# Editing a nanobody against a Flavobacterium cupin

The starting design was a 118-residue nanobody, modelled with its CDRs and part of its framework lying across the strands of a cupin from an unclassified Flavobacterium. The structures and binding effects described here are a prediction model's estimates, plausible but never measured.

Target, possibly one domain of the protein: MQTVVHTAKLLRNEKEVPKSIAHIIIEIVEYVPHSIARKTIIENENNSLTAVSFDEGEIFCEKTTEYDTYIQVIDGNADLTMGKKDIKLKLGESIIIPENTLFCFIANEPFKVTITIIKNSI

Starting nanobody: EVQLVESGGGLVQPGGSLRLSCAASDYDIGLLLVGWYRQAPGKGREFVAAIDTDGDTVYADSVKGRFTISRDNSKNTVYLQMNSLRAEDTAVYYCAAKFEGAYYFDYWGQGTQVTVSS

The predicted pose of the binder on its target:
Amino acid sequence: MQTVVHTAKLLRNEKEVPKSIAHIIIEIVEYVPHSIARKTIIENENNSLTAVSFDEGEIFCEKTTEYDTYIQVIDGNADLTMGKKDIKLKLGESIIIPENTLFCFIANEPFKVTITIIKNSI
Amino acid sequence: EVQLVESGGGLVQPGGSLRLSCAASDYDIGLLLVGWYRQAPGKGREFVAAIDTDGDTVYADSVKGRFTISRDNSKNTVYLQMNSLRAEDTAVYYCAAKFEGAYYFDYWGQGTQVTVSS
Repeated sequence: MQTVVHTAKLLRNEKEVPKSIAHIIIEIVEYVPHSIARKTIIENENNSLTAVSFDEGEIFCEKTTEYDTYIQVIDGNADLTMGKKDIKLKLGESIIIPENTLFCFIANEPFKVTITIIKNSI
Repeated sequence: EVQLVESGGGLVQPGGSLRLSCAASDYDIGLLLVGWYRQAPGKGREFVAAIDTDGDTVYADSVKGRFTISRDNSKNTVYLQMNSLRAEDTAVYYCAAKFEGAYYFDYWGQGTQVTVSS
């Protein structure tokens, strides 16, 4: 009998949030049970700003591109591992993850972040 | 598509060692970010370690200094060397993989049991 493979699907909303309307940042993306959810705030060829929620138990690992990645916690507490560092980010804290860096977020509790990548800083 | 098979689990005494293997078929594991996860009975899934396509690694605090993730692309295999095993390491261990840019580890093996008991 095959073991059930838990596949948490990314719930992605590709449309940017409406312009010229005030947004409550933590409401841009909602927690989805057993899932990572993402909503694009601004995206173009030169930059990306997204809101992302992680339900308890979710793990996200990625290697940053050739550009630094700025991450700001907007709800909850995030556990981050990168290289040999373990960093707990509290609500309102942020971090720059350098280019070409393997990192993992581990949701020991639910949390939300914004993720910003700016490609043409020069 | 990508298929992963874990092996190397078993029963071991505290302080002992095991090496888990995650063999890929139908795809080059060298093009994947690969992680090890574990789940003990009645608990949620726990991150253990990950290795990227360049060989950079990250580890959960609970296993740092005791576990080593590595890859051998010529054998299309990722390993987890587990040393100084403890009772709390008892779990089903899963190998998982993702493409760069994907959010989730979309490909999972069926798991291999590791039991640490005296």

Residues are numbered sequentially along each chain, without an antibody numbering scheme. The nanobody's framework residues Y37 and F47 rested on target I59, with F47 also reaching target C61, C104 and I106. In CDR2, D52, D54 and D56 all formed salt bridges with target K63. From CDR3, K98 paired with target E62, while Y103 and Y104 reached target L10 and I36. Every edit below was made in the nanobody.

## A50V

A50, in CDR2, only grazed target C61, L102 and C104. Changing it to valine was predicted to be neutral, so the starting design remained the running best. The two extra methyl groups packed against target C61 and L102, suggesting that there was room for them but little to gain in this setting.

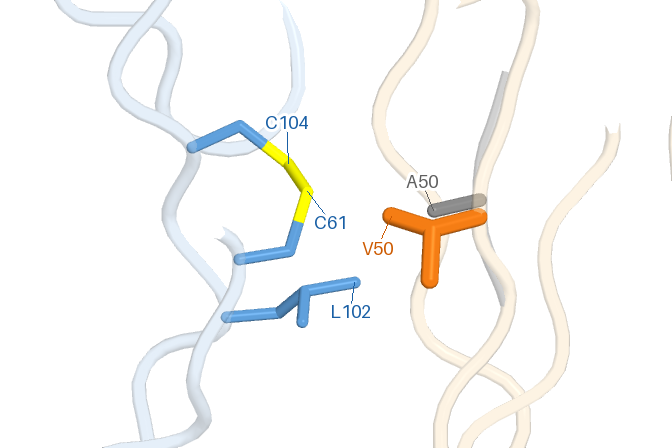
A50V beside target C61, L102 and C104, with the old side chain in gray, the new one in orange and target residues in blue. Each close-up shows one of several predicted models, with close polar atoms joined by dashes; the text goes by what most predictions agree on, which may be fewer bonds.

## A50V and A102Y

This mutant combined the same valine with a tyrosine at A102, a CDR3 residue that brushed target F60 and E62. Predicted binding was essentially unchanged, and neither edit was kept. V50 packed as before, while Y102 lay against target K9, away from the alanine's neighbors.

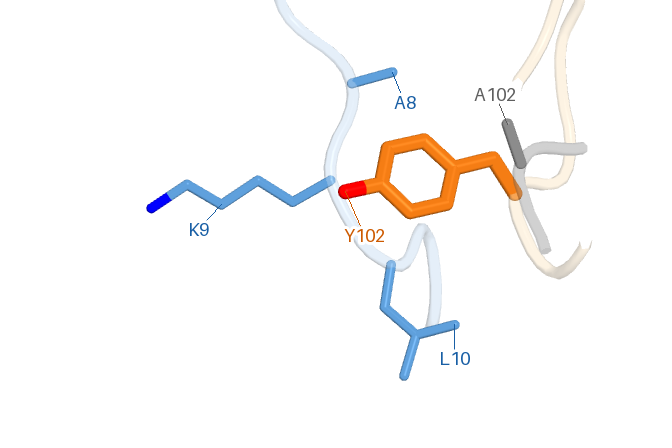
A102Y with target A8, K9 and L10.

## L33M

In CDR1, L33 packed against target C61, E62 and L102. Methionine here was predicted to be neutral and was not adopted. It reached the same three residues, as a flexible hydrophobic side chain of similar size might, although the backbone hydrogen bond from binder G101 to target E62 disappeared.

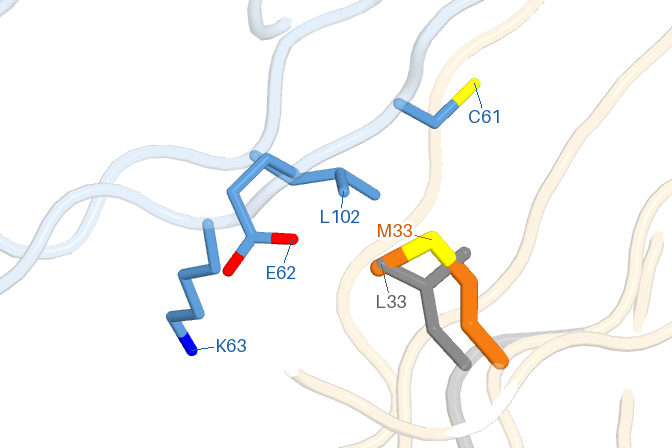
L33M with target C61, E62, K63 and L102.

## I51T, D52E and Y103H

I51 lightly touched target L102, and D52 packed there while pairing with target K63. In CDR3, Y103 lay against target L10, I36 and F60. The triple mutant was predicted to bind far more weakly and was dropped. It had no reliable pose to inspect. A longer acid may have fitted poorly around the lysine, but either of the other edits could have been responsible.

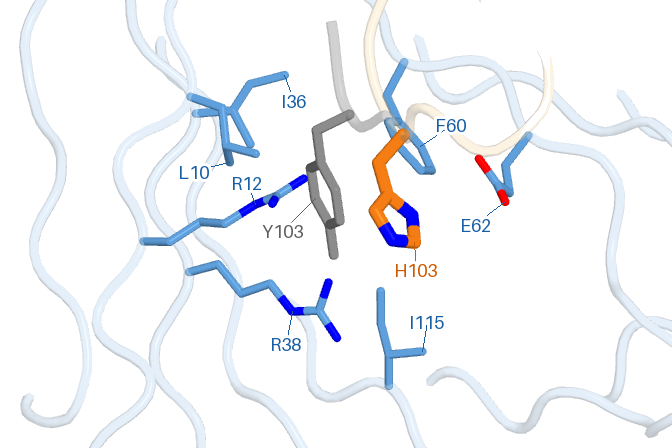
Y103H with target residues including L10, I36 and F60.

## L33I, F105A and D106S

L33 and the CDR3 residue F105 both leaned on target C61, while D106 had no stable partner. Together, the three edits were predicted to be beneficial, and this mutant became the running best.

I33 retained target C61 and E62, A105 made no lasting contact, and S106 skimmed target H6. Elsewhere, binder R45 and K64 gained hydrogen bonds to the backbone of target G57 and K84, respectively, and K98 packed on target F60. Some contacts from binder V58, Y103 and Y104 were lost. Removing the bulky ring may have let the surfaces settle differently, though no single edit can take the credit.

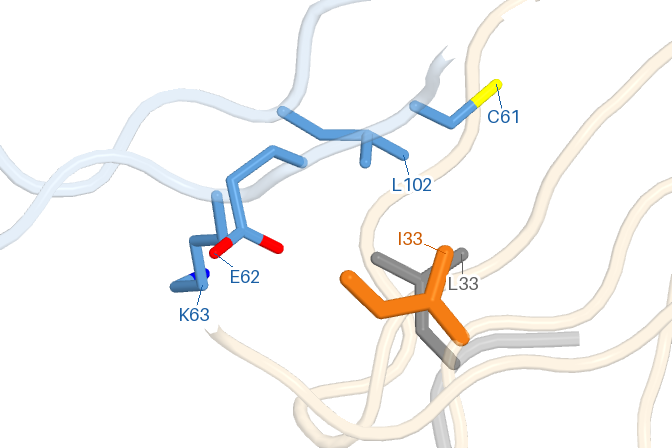
L33I with target C61, E62, K63 and L102.

## I51E, D54E and Y59L

All three positions lay in CDR2. D54 paired with target K63, I51 brushed target L102, and Y59 just reached target T81 and D86. The combination was predicted to be strongly deleterious and was discarded. With no dependable pose, the cause remained open: a charge at position 51 might have disturbed the loop, or the longer E54 might have suited the lysine poorly.

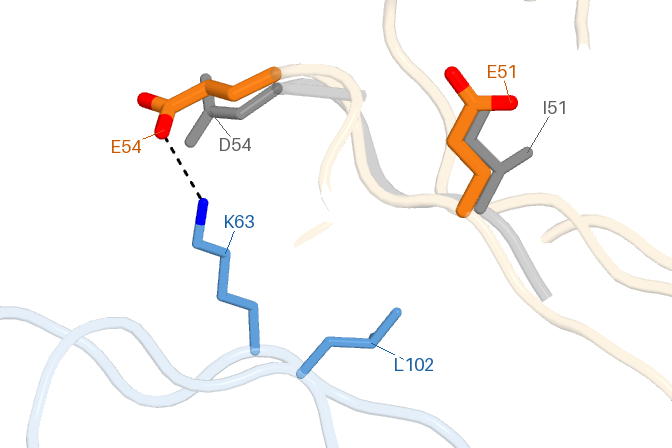
D54E and I51E with target K63 and L102.

## K98T and E100Q

K98 packed on target F60, hydrogen-bonded to the backbone of C61 and formed a salt bridge with E62. Its CDR3 neighbor E100 made only glancing contact with target E62 and K63. This mutant was predicted to bind more weakly, and the running best stood.

Q100 behaved much like the glutamate, but T98 merely grazed target C61, and binder F47 lost its packing on that cysteine. The likeliest explanation is that threonine lacked both the reach and the charge of lysine.

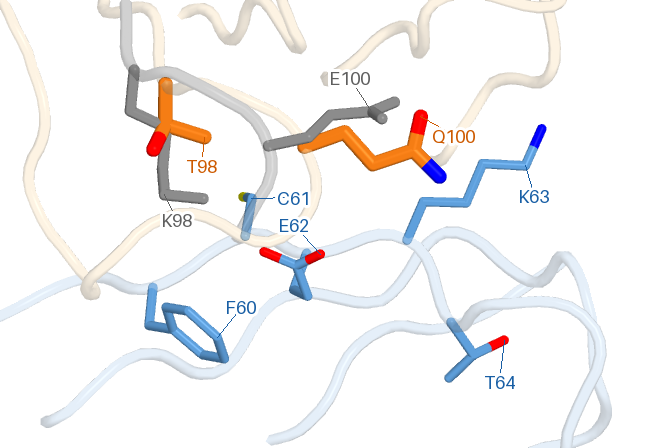
K98T and E100Q along target F60 through T64.

## E100I and Y107I

Here isoleucine replaced both the loosely engaged E100 and Y107, a CDR3 residue with no consistent target contact. The pair was predicted to be neutral and was not carried forward. I100 packed on target K63, I107 brushed target V5, and binder W108 gained a hydrogen bond to the backbone of target H6. These additions did not add up to a predicted gain.

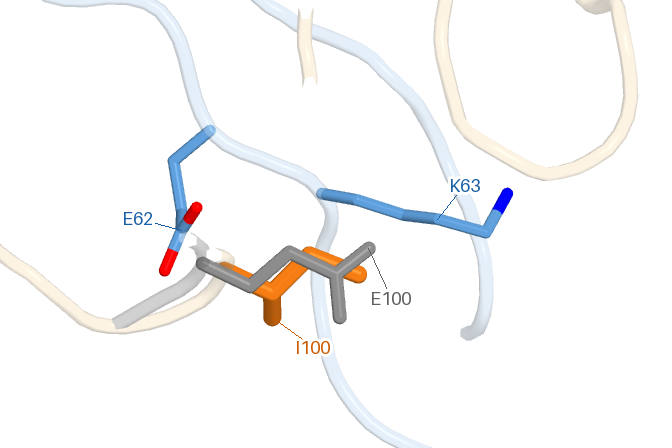
E100I with target E62 and K63.

## I33W

I33 sat against target C61 and E62. Tryptophan in its place was predicted to be severely deleterious, so isoleucine stayed. The model could not place the mutant with confidence. Since leucine, methionine and isoleucine had all been accommodated, the large, rigid indole probably exceeded the available space.

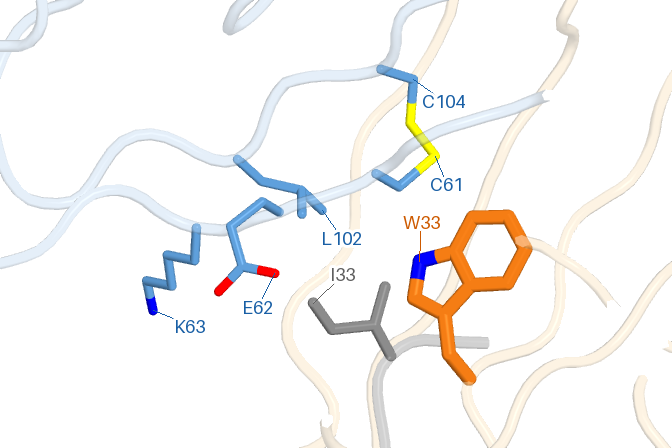
I33W with target C61, E62, K63, L102 and C104.

## A50V and E100R

A50 still sat loosely over target C61, L102 and C104, and E100 beside target E62 and K63. With both edits, the nanobody was predicted to bind more tightly, making this the new running best.

V50 packed against all three of its neighbors. R100 lay along target K63 and hydrogen-bonded to the backbone of target T64. Arginine offers a long stem for packing and a tip that donates hydrogen bonds, and it removed a negative charge near target E62. The earlier neutral result for A50V points toward the arginine, but that test used a different background.

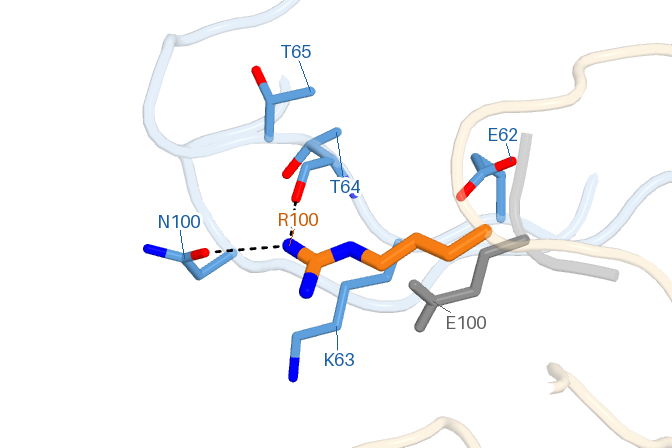
E100R with target E62, K63, T64, T65 and N100.

## D54K and Y104M

D54 was one of the acids around target K63, and Y104 rested on target L10. Predicted binding was much weaker for this mutant, which yielded no trustworthy pose and was set aside. Turning a salt bridge into two facing positive charges is a plausible cause, although the loss of the tyrosine may also have mattered.

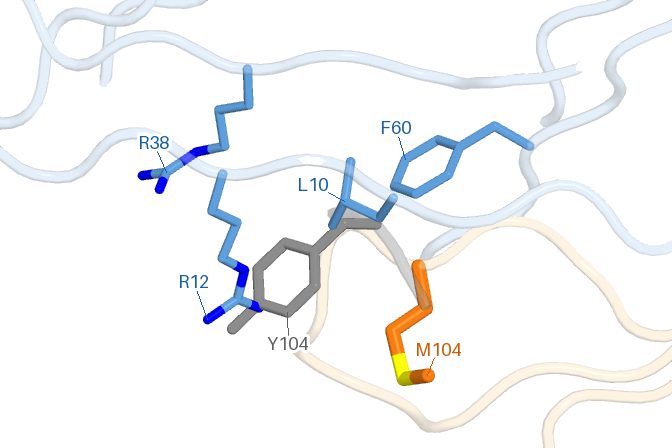
Y104M with target L10, R12, R38 and F60.

## I33M and R100E

In the running best, I33 packed on target E62, while R100 engaged target K63 and T64. The two edits were predicted to be deleterious, and neither was retained. M33 touched target C61, E62 and L102, but E100 lost the arginine's packing and hydrogen bond. Methionine had been tolerated earlier, so the return to glutamate is the stronger suspect.

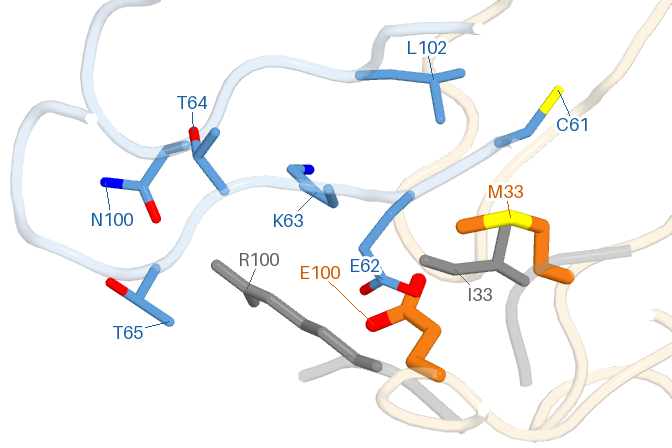
I33M and R100E with target residues including C61, E62, K63 and T64.

## D54N, K98R and A102L

D54 and K98 held salt bridges to target K63 and E62, respectively. K98 also packed on target F60, which A102 only skimmed. The mutant was predicted to bind far more weakly and was rejected, with no credible pose. Asparagine removed a charge, while arginine and leucine added bulk near the same strand, and these effects could not be separated.

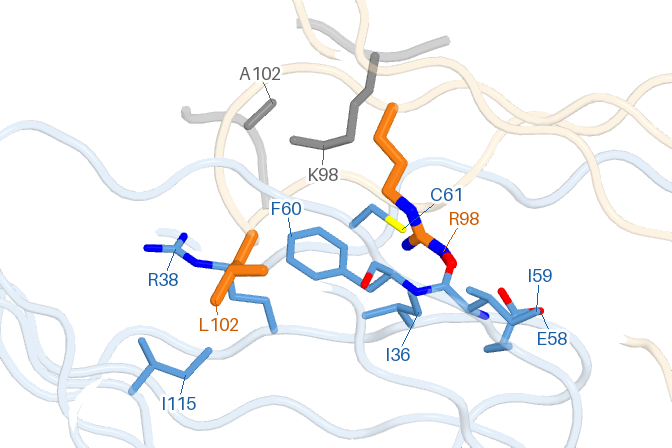
K98R and A102L with target residues including R38, I59, F60 and C61.

## K98Y

This edit changed only the lysine that lay on target F60 and paired with E62. It was predicted to be highly deleterious, and K98 stayed. No pose could be assigned confidently. Tyrosine, like threonine, cannot form the salt bridge, and its ring may also have crowded a site suited to a slender chain.

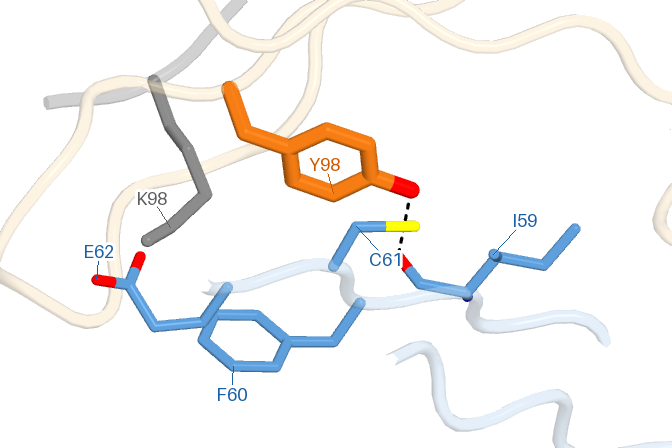
K98Y with target I59, F60, C61 and E62.

## T53S and S106D

Neither T53 in CDR2 nor S106 in CDR3 had a steady hold on the target. Shortening the first and restoring the original aspartate at the second was predicted to be beneficial, and both edits entered the running best. The new residues made no stable contacts either, so the interface offers no explanation.

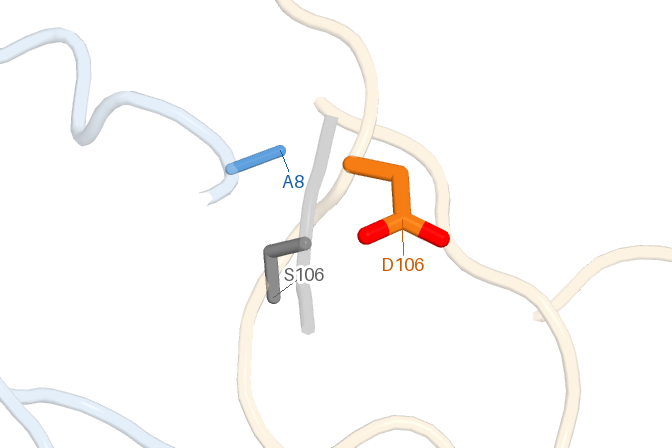
S106D with target A8.

## A102Y

A102, still only brushing target F60 and E62, was now changed to tyrosine on its own. The mutant was predicted to bind more tightly and became the running best.

The pose shifted. Y102 packed against target F60, E62, F103 and I115, and its backbone hydrogen-bonded to target R38. Binder Y103 left target F60 and picked up R12. The ring probably helped by covering a largely hydrophobic patch that alanine could not fill. In the earlier neutral mutant it had lain against target K9, so its value appears to depend on the surrounding sequence.

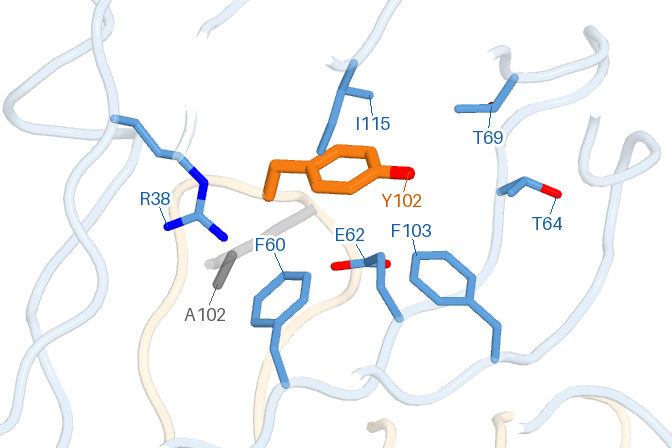
A102Y with target residues including R38, F60, E62, F103 and I115, with the old binder laid onto the new pose.

## R100L and Y103S

R100 packed on target K63 and hydrogen-bonded to target N100 and the backbone of T64, while Y103 rested on target R12. Replacing both was predicted to be deleterious, leaving the running best unchanged.

L100 and S103 made only faint contacts, and binder Y102 lost its bond to target R38 while gaining one to T69. Leucine has no side-chain hydrogen bond donors and serine offers little packing surface, so both may have contributed.

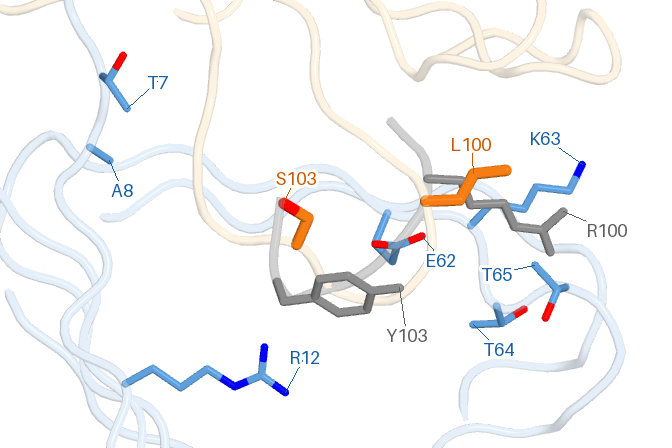
R100L and Y103S with target residues including R12, E62, K63 and T64.

## V50A and Y102Q

V50 packed on target C61, L102 and C104, and Y102 covered the patch around target F60, F103 and I115. This mutant was predicted to bind more weakly and was not kept. The pose moved, leaving A50 loose against its neighbors and Q102 just touching target F60 and E62. Reduced hydrophobic packing at either site, or both, could account for the drop.

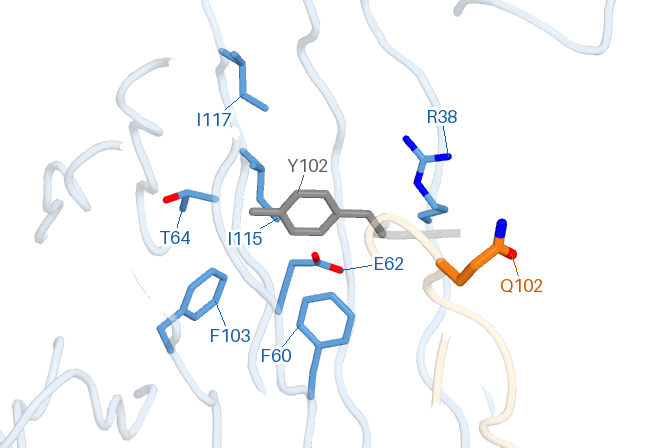
Y102Q with target residues including R38, F60, E62, F103 and I115.

## The final design

The best design overall carried L33I, A50V, T53S, E100R, A102Y and F105A. It had a confidently modelled interface and was predicted to bind far more tightly than the start.

Final nanobody: EVQLVESGGGLVQPGGSLRLSCAASDYDIGLLIVGWYRQAPGKGREFVAVIDSDGDTVYADSVKGRFTISRDNSKNTVYLQMNSLRAEDTAVYYCAAKFRGYYYADYWGQGTQVTVSS

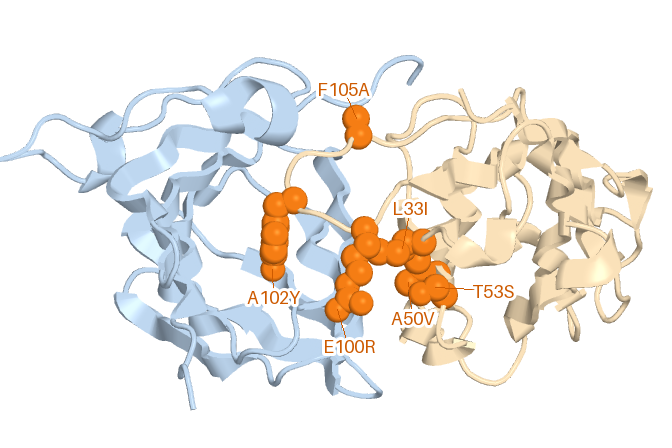
The whole final complex, with the target in pale blue, the binder in pale orange and side chains that differ from the start as orange spheres.

## What this target wants from a binder

The predictions favor a binder that follows the target strand from I59 to K63 and complements its charges. That means a lysine at binder position 98 for target E62, and aspartates at 52, 54 and 56 around target K63. At position 100, the favored arginine lay along that same lysine and donated a hydrogen bond to the target backbone.

Around these polar contacts, the models favor closely fitted packing: binder Y37 and F47 on target I59, valine at 50 over target C61, L102 and C104, and a medium-sized aliphatic residue at 33. In the final background, tyrosine at 102 suited the patch formed by target F60, F103 and I115, with binder Y103 resting on target R12.

The clearest things to avoid, by these predictions, are tryptophan at 33 and tyrosine at 98. Every mutant that altered K98, D52 or D54 fared worse, even with the charge preserved, although the aspartates were only ever changed alongside other residues.